Substitutions in an antibody Fv against a Streptomyces toxin domain

The target was a restriction endonuclease fold toxin-2 domain-containing protein from Streptomyces: MVDGVRDTEGMAVEAKFVKRPGSTYRNLDDLENGDNFQEKVLHKKDEKELYKYKAAIEYPAHAGRLRGVEVATNDPDAVPYWDALLVAHGVNGYSRHVP

The starting Fv, numbered sequentially along each chain: VH: QVQLVQSGAEVKKPGSSVKVSCKASGGNVSFIVLSWVRQAPGQGLEWMGWIRLVNGSTNYAQKFQGRVIITADESSNTAYMELNSLKSEDTAVYYCAKLPPPPNGSSEDGNDRDRDIWGQGTMVTVSS VL: DIVLTQTPLSLPVSLGDQASISCRSSQSLKSILGLDYRHWYLQKPGQSPKLLIYKVSNRYSGVPDRFSGSGSGTDFTLKISRVEAEDLGVYFCSQYDIVLRITFGAGTKLELK

Co-folded model of the target and the binder:
């Protein structure tokens, strides 16, 4: 089990591990240039998940305790993808490659 | 409350390089995205690229790919823009900026905390 | 990268005139969730640019309601219902692509006749 939320230094950790790194639609090229239905559904799902984190980070009862989200992934091509989504939607956080 | 303070003006010869710094302070700047935008005298704005201070990730305009290197020192909340192989056409004011607030449907869009913030600009003059 | 074509490049006006500035994008730019990253800035002489309109039609805090923005397809427009002296300067449209690279239009100088 790698999907969850952990409060490490005020960061929720979202785990996105895949069996075959580099073979997903989570990369900048597919984000910018992809046009098939499966890519769009995945990207939309990811954006909605980040909005949930944004709401949690901005909720007043979490102030000072939850600062952001860390998207941990074993896919190095997905790091810039997640960073682009976080920045685009104003979600405090970053993506990190965990081999 | 975020402020962006840039390094001072520079005069450079063609063929050389320039490295301009931008220090972010005030408020929580950990997740800031800093853009570099230049403006030649009497000309419009050219976006060069951005960097995230927290992890050093960058994105570059195609025009500047290969000529510009944007870096960050997270411990000092400082971004750097290095432009190589300077020509007279690179004479411009170079801004660092926190550009528009996150484009979402939140009612907090456009509040003062999400204001665009520009550094004071750094004049770089390239002449022989 | 996106190309933004901004028209006109110079817009001479008398105070009290209505003004209209257009920007056309080379690409359709809505994100999957329909976010629209088209913005307008005003740069007054000797100053850095300042955000005026974000996401096509939303006035930033403190911007007078004589400013309005709209968009259709790849076109977006800034209108000023009655130009005041403080509105003079250079207006820039901007647009983000989905990977957050930014493009500015060439600018429109709003100036007195």
């Amino acid at each position: 089990m790698v999907d969850g939320v952990r409060d490490t230094e005020g960061m929720a950790v979202e785990a996105k591990f895949v069996k075959r790194p580099g073979s997903t639609y989570r990369n900048l090229d597919d984000l910018e240039n992809g046009d098939n239905f499966q890519e769009k559904v995945l990207h939309k799902k990811d954006e909605k998940e980040l909005y949930k984190y944004k709401a949690a980070i901005e909720y007043p009862a979490h102030a000072g305790r939850l600062r952001g989200v860390e998207v941990a992934t074993n896919d190095p091509d997905a790091v810039p993808y997640w960073d682009a989504l976080l920045v685009a939607h104003g979600v405090n956080g970053y993506s990190r490659h965990v081999p | 409350q975020v402020q962006l303070v840039q390094s001072g003006a520079e005069v450079k010869k063609p063929g050389s390089s320039v490295k301009v710094s931008c220090k972010a302070s005030g408020g929580n700047v950990s997740f800031i995205v800093l853009s570099w935008v230049r403006q030649a005298p009497g000309q419009g704005l050219e976006w060069m690229g951005w960097i995230r201070l927290v992890n050093g990730s960058t994105n570059y305009a195609q025009k500047f790919q290969g000529r510009v290197i944007i870096t960050a020192d997270e411990s000092s909340n400082t971004a750097y823009m290095e432009l190589n192989s300077l020509k007279s056409e690179d004479t411009a004011v170079y801004y660092c900026a926190k550009l528009p607030p996150p484009p979402n449907g939140s009612s907090e869009d456009g509040n003062d905390r999400d204001r665009d913030i520009w550094g004071q600009g750094t004049m770089v003059t390239v002449s022989s | 990268d996106i190309v933004l074509t901004q028209t006109p490049l110079s817009l001479p006006v008398s105070l009290g005139d209505q003004a209209s500035i257009s920007c056309r994008s080379s690409q359709s730019l809505k994100s999957i969730l329909g976010l629209d990253y088209r913005h307008w800035y005003l740069q007054k002489p000797g100053q850095s640019p300042k955000l005026l309109i974000y996401k096509v039609s939303n006035r930033y805090s403190g911007v007078p309601d004589r400013f309005s923005g709209s968009g259709s397809g790849t076109d977006f427009t800034l209108k000023i219902s009655r130009v005041e002296a403080e509105d003079l300067g250079v207006y820039f449209c901007s647009q983000y692509d989905i990977v957050l690279r930014i493009t500015f239009g060439a600018g429109t100088k709003l100036e007195l006749k």

All structures and binding effects here were computed, and only experiments could confirm them.

1. VH R52W + VH P102H on the target: probable impairment. In CDR-H2, Arg52 had formed a salt bridge with target Asp83 and a hydrogen bond to the Gly93 backbone. Trp52 gave up both to pack against those residues and their neighbors. In CDR-H3, His102 gained a hydrogen bond to the target's Ala88 backbone and packed against His89. Those gains may not have offset leaving acidic Asp83 without this polar partner. The starting Fv remained the working design.

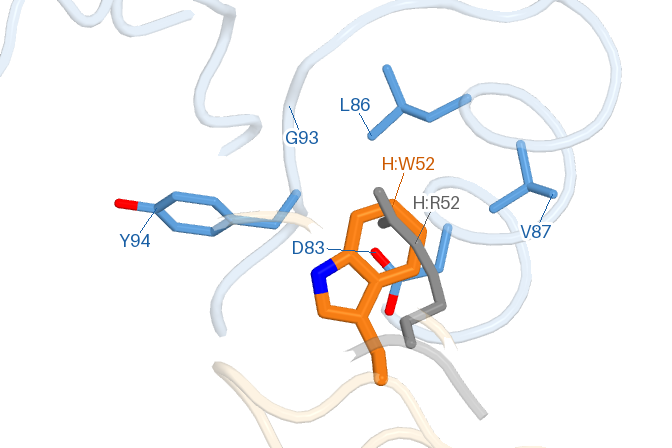
VH R52W with target Asp83, Leu86, Val87, Gly93 and Tyr94, showing the old side chain in gray, the new one in orange and the target in blue. Each close-up shows one of several predicted models, with close polar atoms joined by dashes; some don't hold up in repeat predictions, and the text doesn't count them.

2. All told, the VH S30N + VH S57N variant was predicted to bind about as well as the working design. Like the serine before it, Asn30 in CDR-H1 only grazed target Arg67. Asn57 in CDR-H2 turned a glancing contact with target Asp83 into a hydrogen bond, perhaps adding little because that carboxylate already had two partners. Neither substitution was kept.

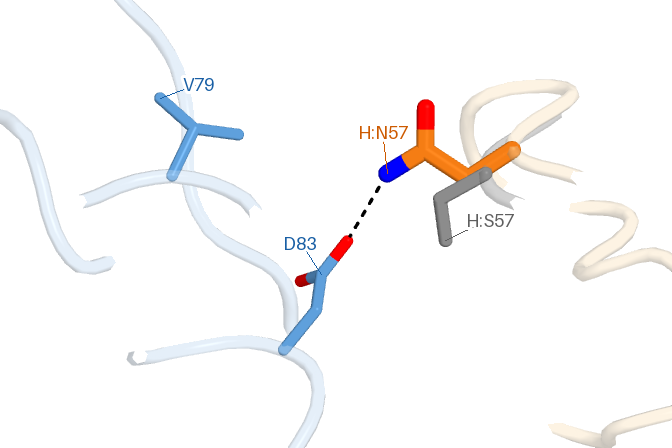
VH S57N beside target Val79 and Asp83.

3. With VL Y37M + VL L100I in place, the binder appeared to match the working design in the prediction. Tyr37 in CDR-L1 had rested on target Ala88, which Met37 scarcely reached. Ile100 in CDR-L3 also lost Ala88 but preserved the leucine's packing on target Ala84 and Val87, suggesting that a similar aliphatic side chain could serve this nonpolar helix face. The pair was set aside.

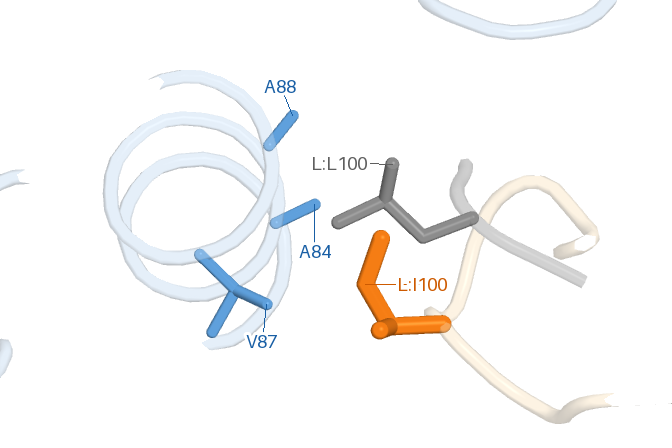
VL L100I with target Ala84, Val87 and Ala88.

4. VH N104T + VL L35V on the target: probable wash. Thr104 in CDR-H3 packed against target Lys54, which the asparagine had only brushed. The shorter Val35 in CDR-L1 lost target His89, and VL Tyr37 left Ala88. However, VL Ile32 picked up His89, so gains and losses may have balanced. The working design stayed unchanged.

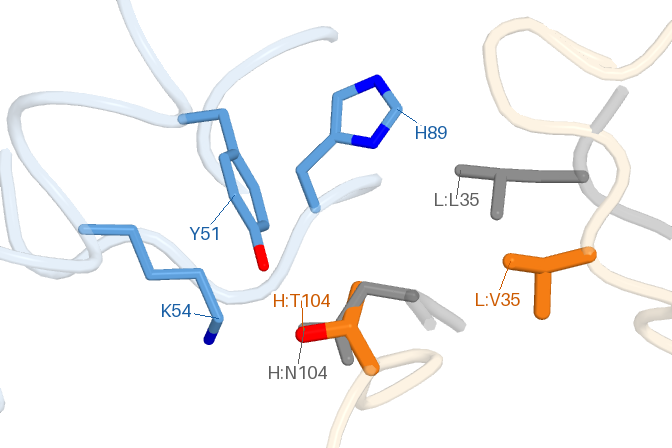
VH N104T + VL L35V near target Tyr51, Lys54 and His89.

5. All told, the VH R52N + VL L100N variant was predicted to bind far more weakly. It yielded no reliable complex, so its contacts were unknown. The substitutions removed the arginine's salt bridge to target Asp83 and put a polar amide where leucine had covered Ala84, Val87 and Ala88. An amide would suit that nonpolar patch poorly, but the two effects could not be separated. Both were discarded.

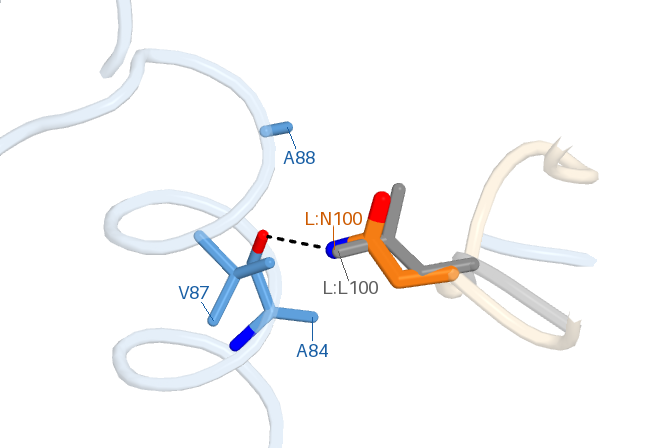
The VL L100N site with target Ala84, Val87 and Ala88.

6. With VL L33P + VL R101M in place, the binder appeared roughly level with the working design in predicted binding. Position 33 in CDR-L1 went from packing on target Glu47 to skimming Leu31. Met101 in CDR-L3 lost the arginine's salt bridge to target Glu32 and found no lasting contact. VL Lys30 came to lie against Glu32, possibly compensating. Neither substitution was retained.

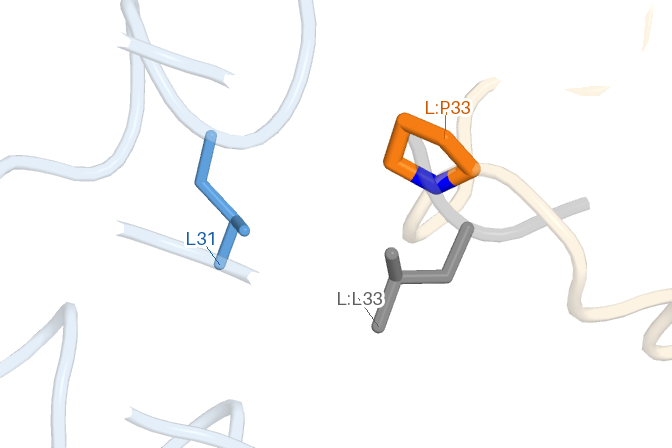
VL L33P near target Leu31, with the old binder superimposed on the new pose.

7. VH F31S + VL V99F + VL R101L on the target: probable severe impairment. No dependable binding arrangement emerged. Phe31 in CDR-H1 had covered target Met11, Asn92, Gly93 and Tyr94, while Val99 in CDR-L3 had fitted against Leu28, Leu31 and Glu32. Since losing Arg101 had been tolerated in round 6, removing the first ring or crowding in the second seemed the likelier cause. All three were dropped.

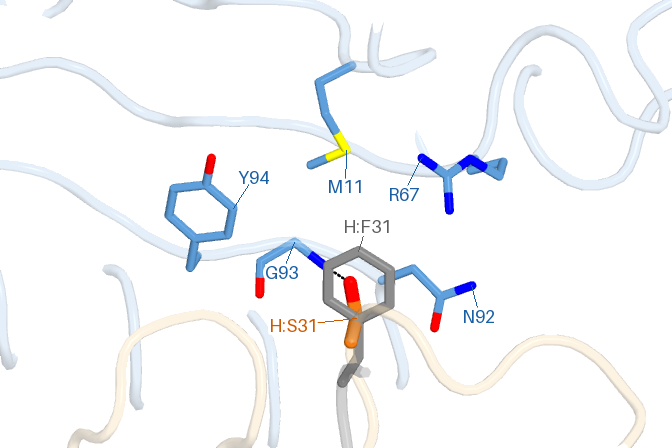
The VH F31S site with target Met11, Arg67, Asn92, Gly93 and Tyr94.

8. All told, the VH P102R + VL I32L + VL L35I variant was expected to bind much as before. Where proline had hardly met target Ala88, Arg102 hydrogen-bonded to Asn92 and the Gly90 backbone. In CDR-L1, position 32 traded target His43 and Lys44 for Lys40, and position 35 traded His89 for Ala88. The contacts did not explain why the added bonds brought no net gain, and the working design stood.

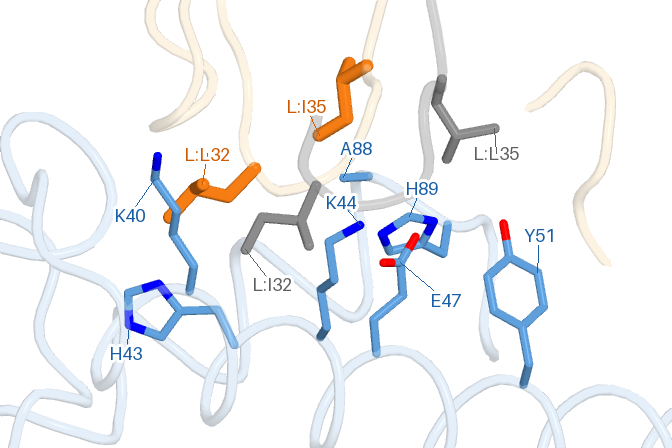
VL I32L + VL L35I with target Lys40, His43, Lys44, Glu47, Tyr51, Ala88 and His89.

9. With VH V54T + VH P100Q in place, the binder appeared to outbind the working design in the prediction. Thr54 in CDR-H2 touched target Tyr94 more lightly than valine had, but Gln100 in CDR-H3 packed on Val87, where proline had made no stable contact. VH Trp50 settled against target Pro80 and Ala84, and VH Arg52 added a hydrogen bond to the Asp83 backbone, although VL Ile98 left Glu32. Closer seating on this helix may have explained the gain. Both substitutions entered the working design.

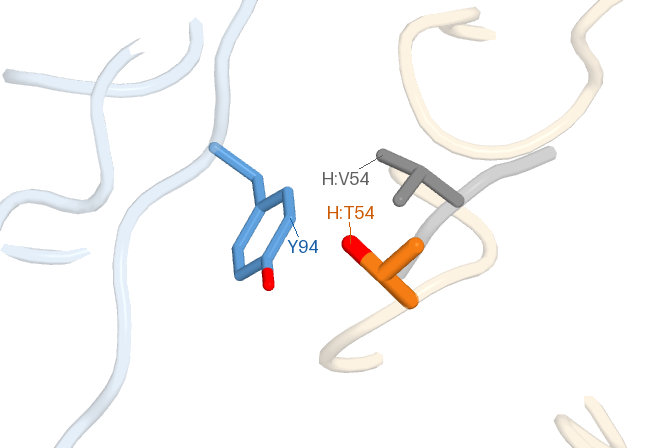
VH V54T beside target Tyr94.

10. VH N28D + VH S30R on the target: probable improvement. In CDR-H1, Ser30 had just reached target Tyr94, whereas the long Arg30 packed on Tyr94 and Met11 and hydrogen-bonded to the Glu9 backbone. It also approached the like-charged target Arg67, a repulsion that Asp28 may have eased despite touching Arg67 as lightly as asparagine had. VH Phe31 gained target Gly68, and VL Leu33 gained Tyr51. The pair was carried forward.

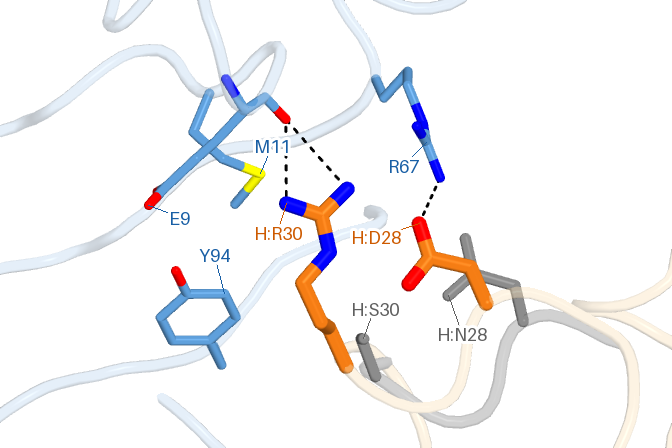
VH N28D + VH S30R with target Glu9, Met11, Arg67 and Tyr94.

11. All told, the VH T54V + VL V99E variant was predicted to bind much more weakly. Both residues at VH 54 packed on target Tyr94, but Glu99 kept only Leu28 of the valine's three partners. The binder shifted, with VH Arg30 leaving target Tyr94 and VH Trp50 leaving Pro80 and Asp83. Because Val54 had served in the starting design, suspicion fell mainly on placing a carboxylate among target leucines and near Glu32. The variant was rejected.

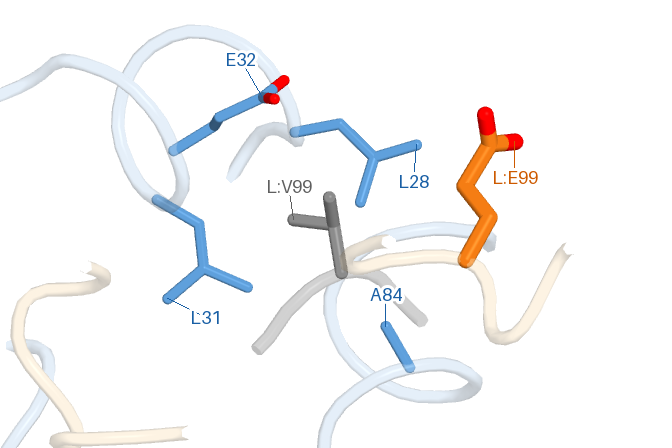
VL V99E with target Leu28, Leu31, Glu32 and Ala84.

12. With VH F31T + VL L35G + VL Y37F in place, the binder appeared to fall far below the working design in predicted binding. Thr31 hydrogen-bonded to target Asn92 but lost the ring's contacts with Met11, Arg67, Gly68 and Tyr94. Gly35 relinquished target His89, and Phe37 lacked the hydroxyl that had by then bonded to the Ala88 backbone. A new salt bridge from VH Arg30 to target Glu9 apparently could not repay these losses. None of the three was kept.

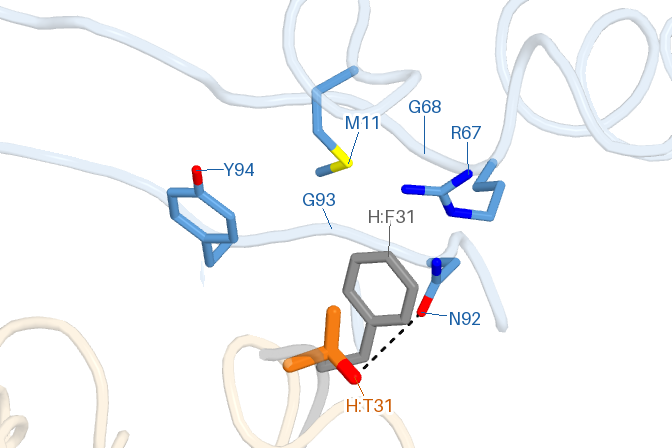
VH F31T with target Met11, Arg67, Gly68, Asn92, Gly93 and Tyr94.

13. VH R52N + VH P102T + VL L33S on the target: probable improvement. Asn52 replaced the salt bridge to target Asp83 with a hydrogen bond and let go of Gly93 and Tyr94. Thr102 bonded to the target's Ala88 backbone, where proline had lacked steady contact. Ser33 exchanged packing on target Glu47 and Tyr51 for side-chain and backbone hydrogen bonds to Glu47. VH Pro101 settled on target Val87 and Ala88 as VH Gln100 left Val87. Well-matched polar groups may have driven the gain, and the tolerance of Asn52 here pointed toward VL L100N as the problem in round 5. All three joined the working design.

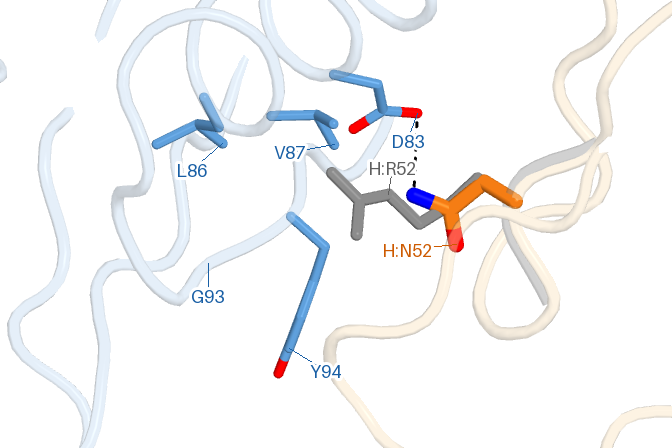
VH R52N with target Asp83, Leu86, Val87, Gly93 and Tyr94.

14. All told, the VH F31N + VL S33L + VL L100W variant was predicted to bind far more weakly. No credible complex was obtained. The substitutions removed the ring from the target's Met11 and Tyr94 patch, took away the hydroxyl bonded to Glu47, and put a bulky indole at the site facing Ala84, Val87 and Ala88. Leu33 had been tolerated earlier, making the other two more suspect. The working design was unchanged.

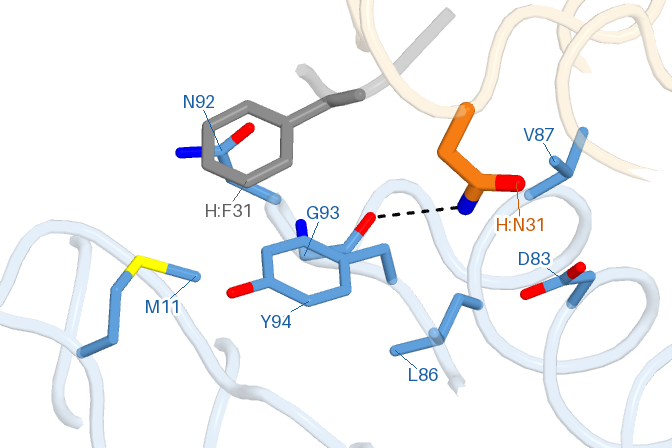
The VH F31N site with target Met11, Asp83, Leu86, Val87, Asn92, Gly93 and Tyr94.

15. With VH D28E + VH S57N in place, the binder appeared to underperform the working design by a wide predicted margin. Glu28 preserved the salt bridge that Asp28 had by now formed with target Arg67. Ser57 had come to pack on target Pro80 and hydrogen-bond to Asp83, but Asn57 touched only Val79, and VH Trp50 also lost Pro80. Given the neutral result with S57N in round 2, the remodelled CDR-H2 may have left less room for asparagine, though D28E could have contributed. Both were discarded.

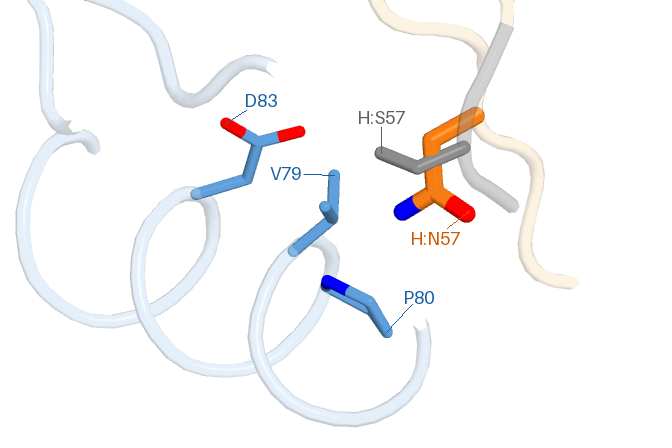
VH S57N with target Val79, Pro80 and Asp83.

16. VH N55I + VH L99W + VL V99W on the target: probable severe impairment. The complex could not be modelled with confidence. Asn55 in CDR-H2 had hydrogen-bonded to target Asp83 and the Ser95 backbone, which an isoleucine side chain cannot do. Tryptophans replaced VH Leu99, at the fringe of target Val87, and VL Val99, against Leu28, Leu31 and Glu32. Lost bonds and crowding were both plausible causes, and none of the substitutions was adopted.

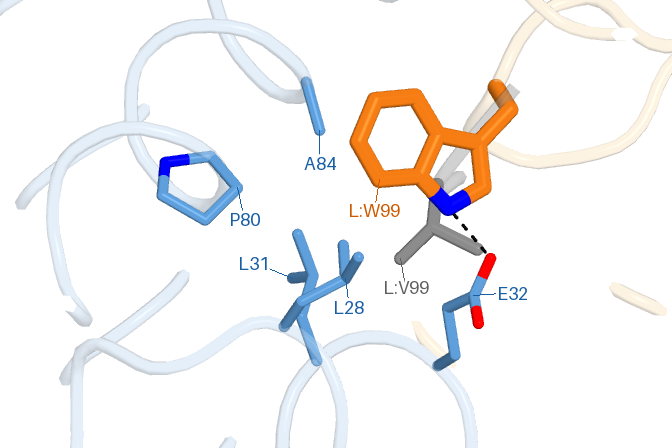
The VL V99W site with target Leu28, Leu31, Glu32, Pro80 and Ala84.

The best design came from round 13 and was predicted to bind far better than the start, with a confidently modelled interface. It carried VH N28D + S30R + R52N + V54T + P100Q + P102T and VL L33S: VH: QVQLVQSGAEVKKPGSSVKVSCKASGGDVRFIVLSWVRQAPGQGLEWMGWINLTNGSTNYAQKFQGRVIITADESSNTAYMELNSLKSEDTAVYYCAKLQPTPNGSSEDGNDRDRDIWGQGTMVTVSS VL: DIVLTQTPLSLPVSLGDQASISCRSSQSLKSISGLDYRHWYLQKPGQSPKLLIYKVSNRYSGVPDRFSGSGSGTDFTLKISRVEAEDLGVYFCSQYDIVLRITFGAGTKLELK

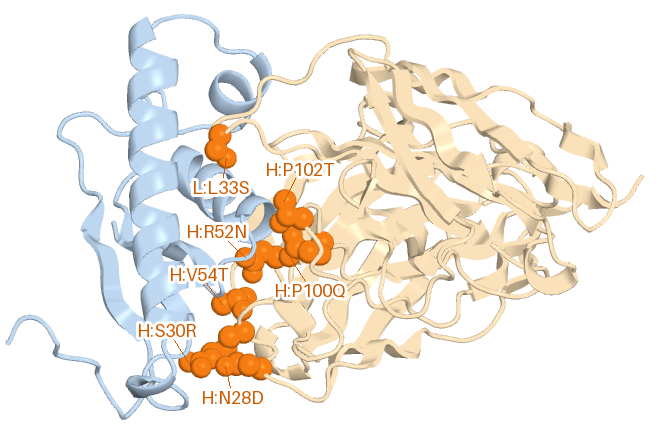
The final complex, with the target in pale blue, the binder in pale orange and the side chains that differ from the start as orange spheres.

For this target, the predictions favor three nonpolar anchors: an aromatic ring at VH 31 over target Met11 and Tyr94, a compact valine at VL 99 against target Leu28 and Leu31, and leucine or isoleucine at VL 100 on target Ala84 and Val87. Around them, they favor small hydrogen-bonding side chains, with VH Asn52, Asn55 and Ser57 surrounding target Asp83, VH Thr102 at the Ala88 backbone and VL Ser33 at Glu47. At the edge, VH Asp28 and Arg30 suited target Arg67 and the Glu9 backbone, respectively.

The predictions argue against small polar residues at VH 31, bulk or negative charge at VL 99, asparagine or tryptophan at VL 100, and stripping target Asp83 of polar partners. Because substitutions always came in groups, each of these preferences is an inference.